Researcher: The target is the S4 domain protein from Moorella: MPHPAGKDQYRTGKQPARCLKGLIMPSKNVPITTPSIRLDQFLKWAGIAATGGQAKAMIAGGLVRVNGQTEKRRSHPIGPGDEVEVKGDSYKLTAAPVD

The starting antibody Fv, with each chain numbered sequentially, is: VH: EVQLVQSGAEVKKPGASVKVSCKASGYTFTLHAIYWVRQAPGQGLEWIGEINPSLGNPNFNEKFKSRATLTVDTSTSTAYLELSSLRSEDTAVYYCARPGPSPYWGQGTLVTVSS VL: DIQMTQSPSSLSASVGDRVTITCKASQNIDDLLAWFQQKPGKAPKGLIYSASSLQSGVPSRFSGSGSGTDFTLTISSLQPEDFATYYCQQDFDPPLTFGQGTKVEIK

Here is the predicted structure of the unmutated complex.
């Protein structure tokens, strides 16, 4: 049986948007103005946690991954190039423009 | 440059409502929470609540929860605080702020409530 | 609500002095404490977050320390531009609460 010629399209079995957990994870770029930031402060900075106490609970509870690995230390430093995953969303840290 | 620019001063009668705006620029509005804080004349700072623009679900200081509404308009990168049933003790400068390790505050909006 | 108590309420100091302001929380807040500076007619400005982390652009003469319930802001060599009111704020549990402020006056 001949196979169809042509390029594989995004519609072959998958939708282009986030349709299944873990298959397409759009990253949101989150610029920071320092060389690093504590993980708990990042969650508050990005609006993921309402308070530092909420951020602490999320991190201690194992709900946060950094570069694909669960991180339970709220003071763990992260910086530009790191990726944080929490609540099914992915956040890529970037460097903000400097003056 | 990051800026939070608030609407102008308001004078209100007791029982009225006020809506203060906070227009953000210089950063991605939906990626950062906005806090609202007030300061009565000669007094300290009091946290009203916060809103995450992408989630839209505010958290309030319980003191204000029955009278305060926090909203956002992502198309204009603007946050709003509405406070109803105003009393004279609501006279204060109202600030919006983006918290965190690089915080920015709006210039403040004086709301005066007098008979 | 978590009560934040600052001391002193005010102080006067000369340029070059070492200034220390304390803040006490009514319960353990770990290191989830911020310090702000406010000059007359201006919005507050962040100085310190997480008890001891210096905000970007803040001069190194400012430092913070403490954990649990007792916290300190130190200005190692007071400058003329440092006259202001200073506030601590807990970030542990809503409602987020501030200390009553410490006014620093320059002689």
């Amino acid at each position: 049986m001949p196979h169809p010629a042509g390029k594989d399209q995004y519609r072959t079995g998958k939708q282009p948007a986030r349709c299944l957990k873990g298959l397409i994870m759009p990253s949101k770029n989150v610029p920071i103005t320092t060389p690093s930031i504590r993980l708990d402060q990042f969650l508050k900075w990005a609006g993921i946690a309402a308070t530092g106490g909420q951020a602490k609970a999320m991190i201690a509870g194992g709900l946060v991954r950094v570069n694909g690995q669960t991180e339970k230390r709220r003071s763990h430093p992260i910086g530009p190039g790191d990726e944080v995953e929490v609540k099914g969303d992915s956040y890529k840290l970037t460097a903000a423009p400097v003056d | 440059e990051v800026q939070l620019v608030q609407s102008g001063a308001e004078v209100k009668k007791p029982g009225a409502s006020v809506k203060v705006s906070c227009k953000a620029s210089g950063y991605t509005f939906t990626l950062h929470a906005i806090y609202w804080v007030r300061q009565a004349p000669g007094q300290g700072l009091e946290w009203i609540g916060e809103i995450n623009p992408s989630l839209g679900n505010p958290n309030f200081n319980e003191k204000f929860k029955s009278r305060a509404t926090l909203t956002v308009d992502t198309s204009t990168s603007t946050a709003y605080l509405e406070l109803s049933s105003l009393r004279s003790e609501d006279t204060a400068v109202y600030y919006c702020a983006r918290p965190g390790p690089s915080p920015y505050w709006g210039q403040g909006t004086l709301v005066t409530v007098s008979s | 609500d978590i009560q934040m108590t600052q001391s002193p309420s005010s102080l006067s100091a000369s340029v070059g002095d070492r200034v220390t302001i304390t803040c006490k929380a009514s319960q353990n807040i770990d290191d989830l404490l911020a310090w702000f500076q406010q000059k007359p007619g201006k919005a507050p400005k962040g100085l310190i977050y997480s008890a001891s982390s210096l905000q970007s652009g803040v001069p190194s003469r400012f430092s913070g320390s403490g954990s649990g319930t007792d916290f300190t802001l130190t200005i190692s060599s007071l400058q003329p531009e440092d006259f202001a009111t200073y506030y601590c704020q807990q970030d542990f549990d809503p409602p987020l609460t501030f200390g009553q402020g410490t006014k620093v006056e320059i002689k």

Modeller: All structures and binding effects here are computed predictions, not measurements.

Researcher: Could heavy-chain Pro101Glu, in CDR-H3, boost affinity for the target?

Modeller: No, it is predicted to reduce binding. The proline rests against target Ile37 and Trp45, a largely nonpolar surface that plausibly suits its compact ring. The glutamate design cannot be placed reliably, so its contacts and the cause of the loss are uncertain. The starting design remains the baseline.

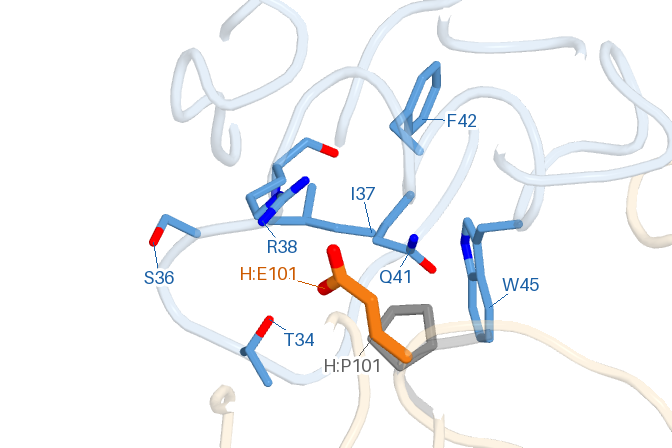
Heavy-chain Pro101Glu is overlaid on the earlier pose, with the old side chain gray, the new one orange and target residues, including Ile37 and Trp45, blue. Each close-up shows one of several predicted models, with close polar atoms joined by dashes; the text goes by what most predictions agree on, which may be fewer bonds.

Researcher: Would light-chain Leu32Tyr, in CDR-L1, compromise the binder's hold?

Modeller: Unlikely; the predicted hold tightens greatly. Leucine sits against target Gly52. Tyrosine keeps that contact, reaches target Asp40, Lys56 and Arg74, and hydrogen-bonds to Asp40, Arg74 and the Gly52 backbone. A broad ring tipped with a hydroxyl seems well suited to this charged patch.

Contacts also shift around target Trp45, which leaves heavy-chain His32, forms a backbone hydrogen bond with heavy-chain Ala33, and meets heavy-chain Pro99 and light-chain Tyr49. Heavy-chain Tyr35 loses its hydrogen bond to the target Ala50 backbone. This design becomes the baseline.

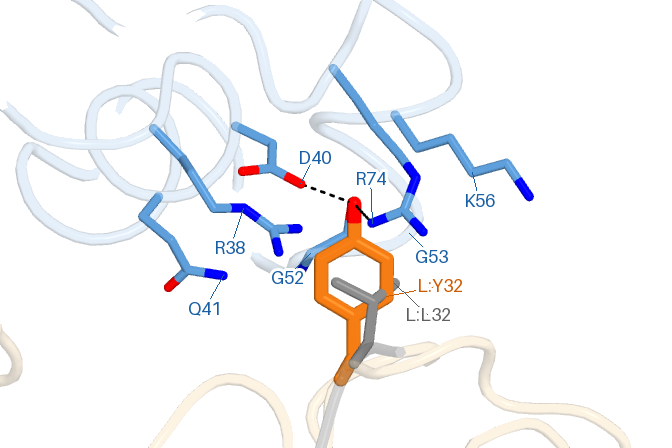
Light-chain Leu32Tyr is shown with target residues including Asp40, Gly52, Lys56 and Arg74.

Researcher: How would you characterise the impact of heavy-chain Ser54Ala on the bound state?

Modeller: The modelled bound state is about as stable as before. This CDR-H2 serine only grazes target Lys28, and alanine has no lasting contact, so the hydroxyl probably contributes little. Heavy-chain Pro101 picks up contact with target Ile37, but the mutation is not kept.

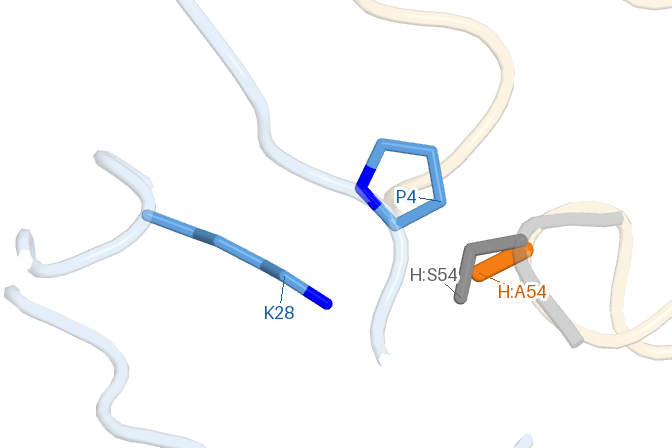
Heavy-chain Ser54Ala is shown with target Pro4 and Lys28.

Researcher: Is heavy-chain Leu31Ala, in CDR-H1, harmful or helpful?

Modeller: Harmful, according to the prediction. Leucine lies against Lys28 and Val30 on a target strand, whereas alanine reaches only Val30. The longer side chain probably covers nonpolar surface that a methyl group leaves exposed. Leucine stays.

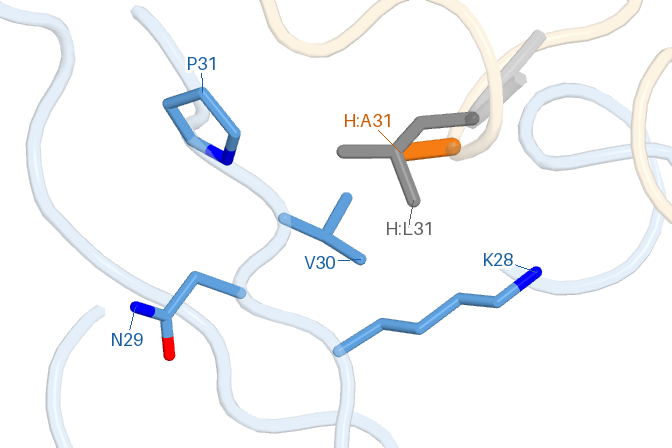
Heavy-chain Leu31Ala is shown with target Lys28, Asn29, Val30 and Pro31.

Researcher: Would heavy-chain Pro99Glu strengthen the binder's grip?

Modeller: No, the predicted grip is much weaker. This CDR-H3 proline leans on target Trp45. Glutamate still does, and adds a salt bridge to target Lys44. That pairing may not repay the cost of taking a charge out of water, or the loop may need proline's rigidity. The baseline keeps proline.

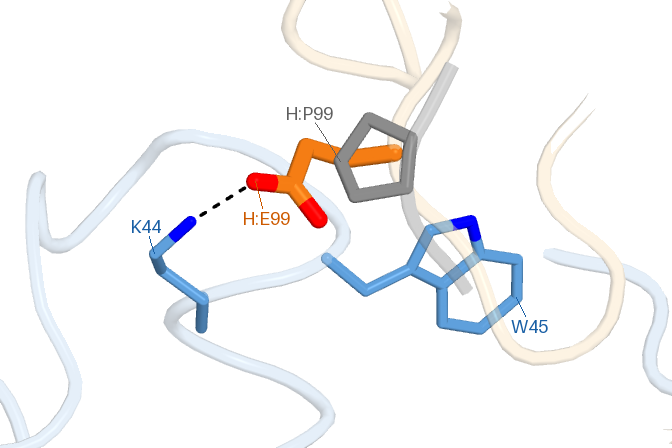
Heavy-chain Pro99Glu is shown with target Lys44 and Trp45.

Researcher: Is heavy-chain Ser102Lys a gain-of-affinity mutation?

Modeller: No, computed affinity is essentially unchanged. Neither the baseline's serine nor the lysine engages the target consistently from this CDR-H3 position, so the added charge presumably finds no partner. Serine stays.

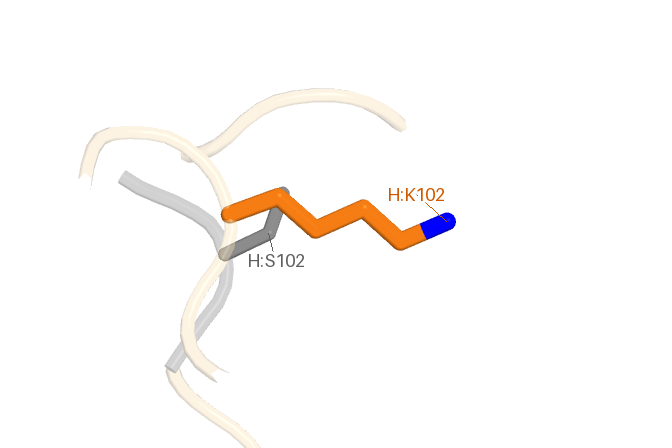
Heavy-chain Ser102Lys is shown with no target residue near enough to draw.

Researcher: Could heavy-chain Tyr35Asp together with light-chain Tyr32Asn boost binding?

Modeller: No, the pair is predicted to reduce it sharply. In the baseline, heavy-chain Tyr35 in CDR-H1 merely brushes target Lys44, while light-chain Tyr32 spans target Asp40, Gly52, Lys56 and Arg74. The new design has no dependable pose. Losing the light-chain ring is a plausible cause, but the mutations' effects cannot be separated. Neither is kept.

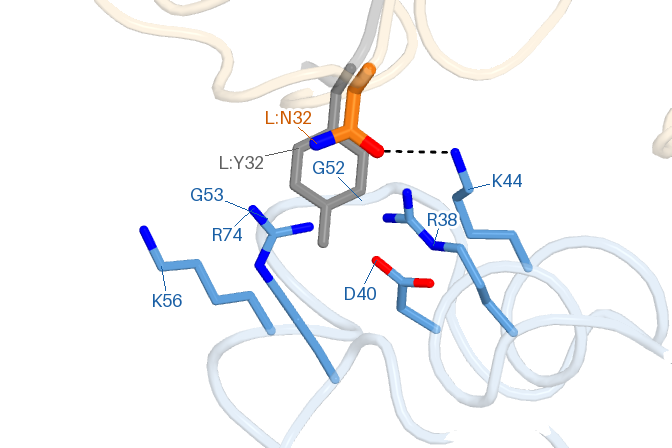
Light-chain Tyr32Asn is shown with target residues including Asp40, Lys44 and Arg74.

Researcher: Would light-chain Ser50Asn, in CDR-L2, compromise the hold?

Modeller: Unlikely; the predicted hold stays about the same. Serine hydrogen-bonds to target Gln41, while asparagine rests against it instead. That looks like an even trade, and the baseline stands.

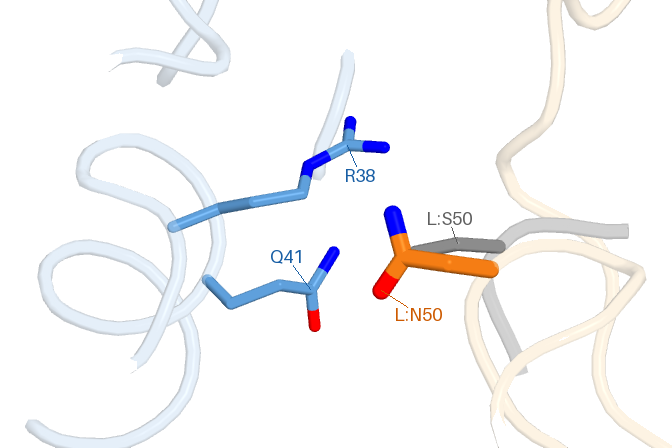
Light-chain Ser50Asn is shown with target Arg38 and Gln41.

Researcher: What impact does light-chain Asp93Tyr have on the bound state?

Modeller: Its computed stability is practically unaltered. Aspartate at this CDR-L3 position only skims target Thr51, and tyrosine does no more. An aromatic ring apparently offers little where it finds no surface to cover. Aspartate stays.

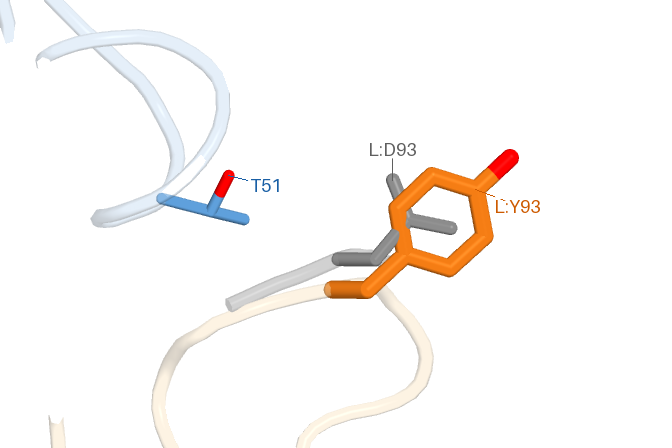
Light-chain Asp93Tyr is shown with target Thr51.

Researcher: Is combining heavy-chain Glu50Phe with light-chain Tyr32Asn harmful or helpful?

Modeller: Harmful to predicted binding. In CDR-H2, phenylalanine touches target Ala50 just as glutamate does. The light-chain asparagine hydrogen-bonds to target Lys44 but gives up tyrosine's network with Asp40, Gly52, Lys56 and Arg74. It is probably too short to span that patch, though the phenylalanine may also affect the result. The baseline is unchanged.

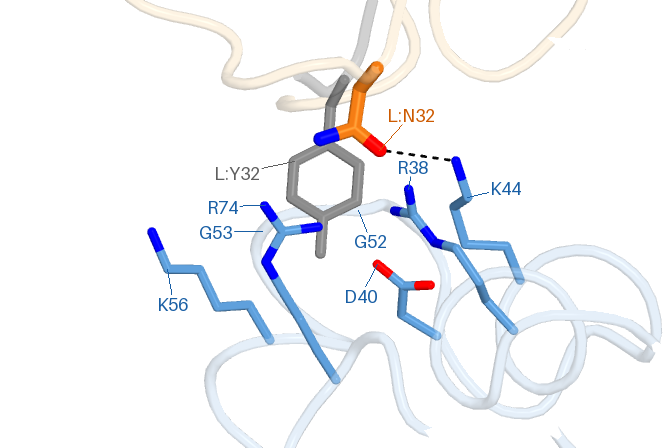
Light-chain Tyr32Asn is shown with target residues including Asp40, Lys44, Gly52 and Lys56.

Researcher: Would light-chain Tyr32His plus light-chain Phe92Gln strengthen the grip?

Modeller: No, the modelled grip weakens greatly. Besides replacing the tyrosine, this alters a CDR-L3 residue that lies against target Gly53 and hydrogen-bonds through its backbone to target Thr51 and Gly53. No trustworthy pose shows which contacts survive. Histidine may lack tyrosine's reach, and glutamine may fit less snugly than phenylalanine, but either or both could be responsible. Both are dropped.

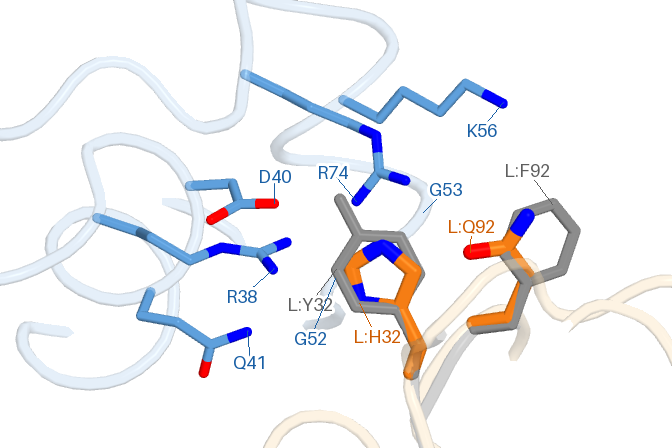
Light-chain Tyr32His and Phe92Gln are overlaid on the earlier pose, with target residues including Asp40, Gly52, Gly53 and Arg74.

Researcher: Is heavy-chain Pro101Asp a gain-of-affinity mutation?

Modeller: No, predicted affinity stays roughly level. In this baseline, proline contacts target Trp45. Aspartate keeps that, adds target Ile32, Thr34 and Ile37, and hydrogen-bonds to the side chains and backbones of target Thr33 and Thr34. Light-chain Ser50 also meets target Arg38, and light-chain Ser56 hydrogen-bonds to target Thr33.

The new bonds may only offset the cost of partly burying a charge. The longer glutamate perhaps cannot strike that balance, although its result comes from a different baseline. Proline stays.

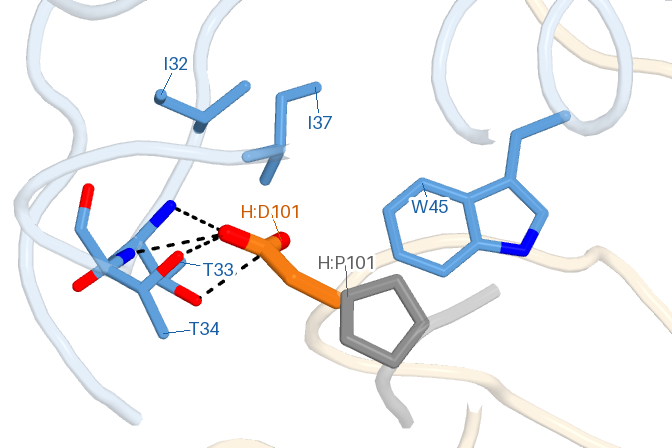
Heavy-chain Pro101Asp is shown with target Ile32, Thr33, Thr34, Ile37 and Trp45.

Researcher: Could light-chain Ser50Val boost affinity?

Modeller: Yes, it is predicted to boost binding. Valine exchanges serine's hydrogen bond to target Gln41 for close contact with both Arg38 and Gln41. These polar target residues have nonpolar stems, which a small branched hydrocarbon may cover better than serine or asparagine can. Valine joins the baseline.

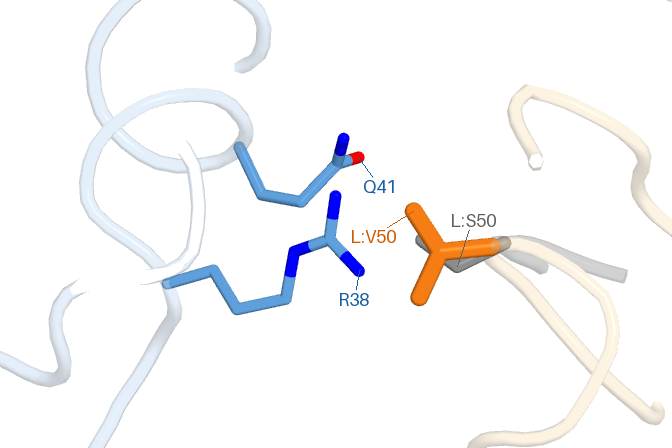
Light-chain Ser50Val is shown with target Arg38 and Gln41.

Researcher: Would light-chain Leu96Arg, in CDR-L3, compromise the hold?

Modeller: Yes, the predicted hold is severely compromised. Leucine makes only glancing contact with target Thr51, while arginine hydrogen-bonds to the target Ala50 backbone. Elsewhere, light-chain Tyr49 and Asp91 lose their packing against target Gln41 and Lys44 respectively, and the target Trp45 backbone switches its hydrogen bond from heavy-chain Ala33 to His32. The bulky, charged side chain seems to unsettle the wider interface, so leucine stays.

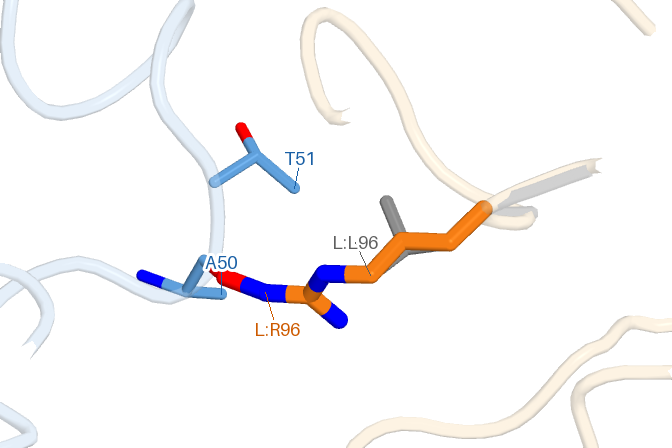
Light-chain Leu96Arg is shown with target Ala50 and Thr51, with the old binder overlaid on the new pose.

Researcher: How do heavy-chain Ser54Ala and light-chain Pro94Lys together affect the bound state?

Modeller: The modelled bound state is stabilised, though the contacts do not explain why. Neither residue at heavy-chain position 54 has a persistent target contact. In CDR-L3, lysine only grazes target Thr51, where proline sits against it, and heavy-chain Glu50 loses contact with target Ala50. Ser54Ala alone is neutral on an earlier baseline, which points toward the lysine, but no design isolates it. Both are carried forward.

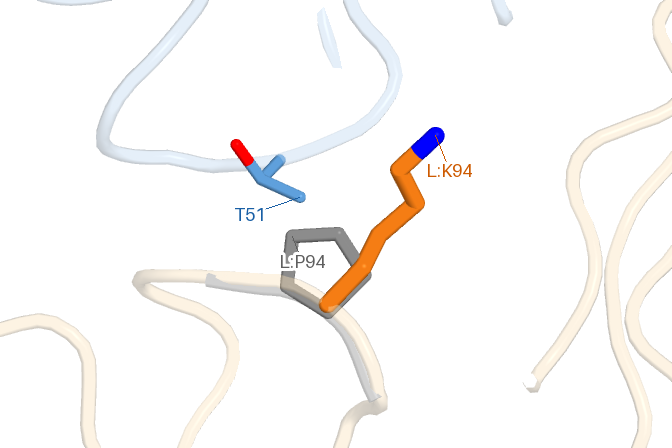
Light-chain Pro94Lys is shown with target Thr51.

Researcher: Which design is best overall?

Modeller: The one combining light-chain Leu32Tyr, Ser50Val and Pro94Lys with heavy-chain Ser54Ala. Its interface is confidently modelled, and it is predicted to bind far better than the starting design.

Its sequence is: VH: EVQLVQSGAEVKKPGASVKVSCKASGYTFTLHAIYWVRQAPGQGLEWIGEINPALGNPNFNEKFKSRATLTVDTSTSTAYLELSSLRSEDTAVYYCARPGPSPYWGQGTLVTVSS VL: DIQMTQSPSSLSASVGDRVTITCKASQNIDDYLAWFQQKPGKAPKGLIYVASSLQSGVPSRFSGSGSGTDFTLTISSLQPEDFATYYCQQDFDKPLTFGQGTKVEIK

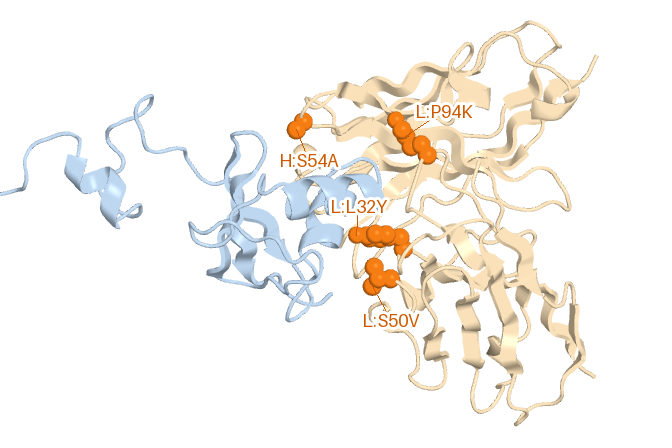
The whole final complex is shown with the target pale blue, the binder pale orange and the side chains that differ from the start as orange spheres.

Researcher: What does this target want from a binder?

Modeller: Above all, the predictions favor tyrosine at light-chain position 32, combining packing and hydrogen bonds across target Asp40, Gly52, Lys56 and Arg74. They also favor a small nonpolar side chain, valine, at light-chain position 50 against target Arg38 and Gln41, and leucine's reach at heavy-chain position 31 against target Lys28 and Val30. Heavy-chain Pro99 and Pro101 suit target Trp45, though aspartate is tolerated at 101.

Acidic light-chain residues supply salt bridges: Asp30 to target Lys56, Asp31 to target Arg38 and Arg74, and Asp91 to target Lys44. No design changes them, so their value is inferred from the structure alone.

The predictions disfavor glutamate at heavy-chain position 99 or 101, alanine at heavy-chain position 31, arginine at light-chain position 96, and each of the paired mutations that replace light-chain Tyr32. A new salt bridge or hydrogen bond does not by itself improve predicted binding; the side chain making it apparently has to fit its surroundings too.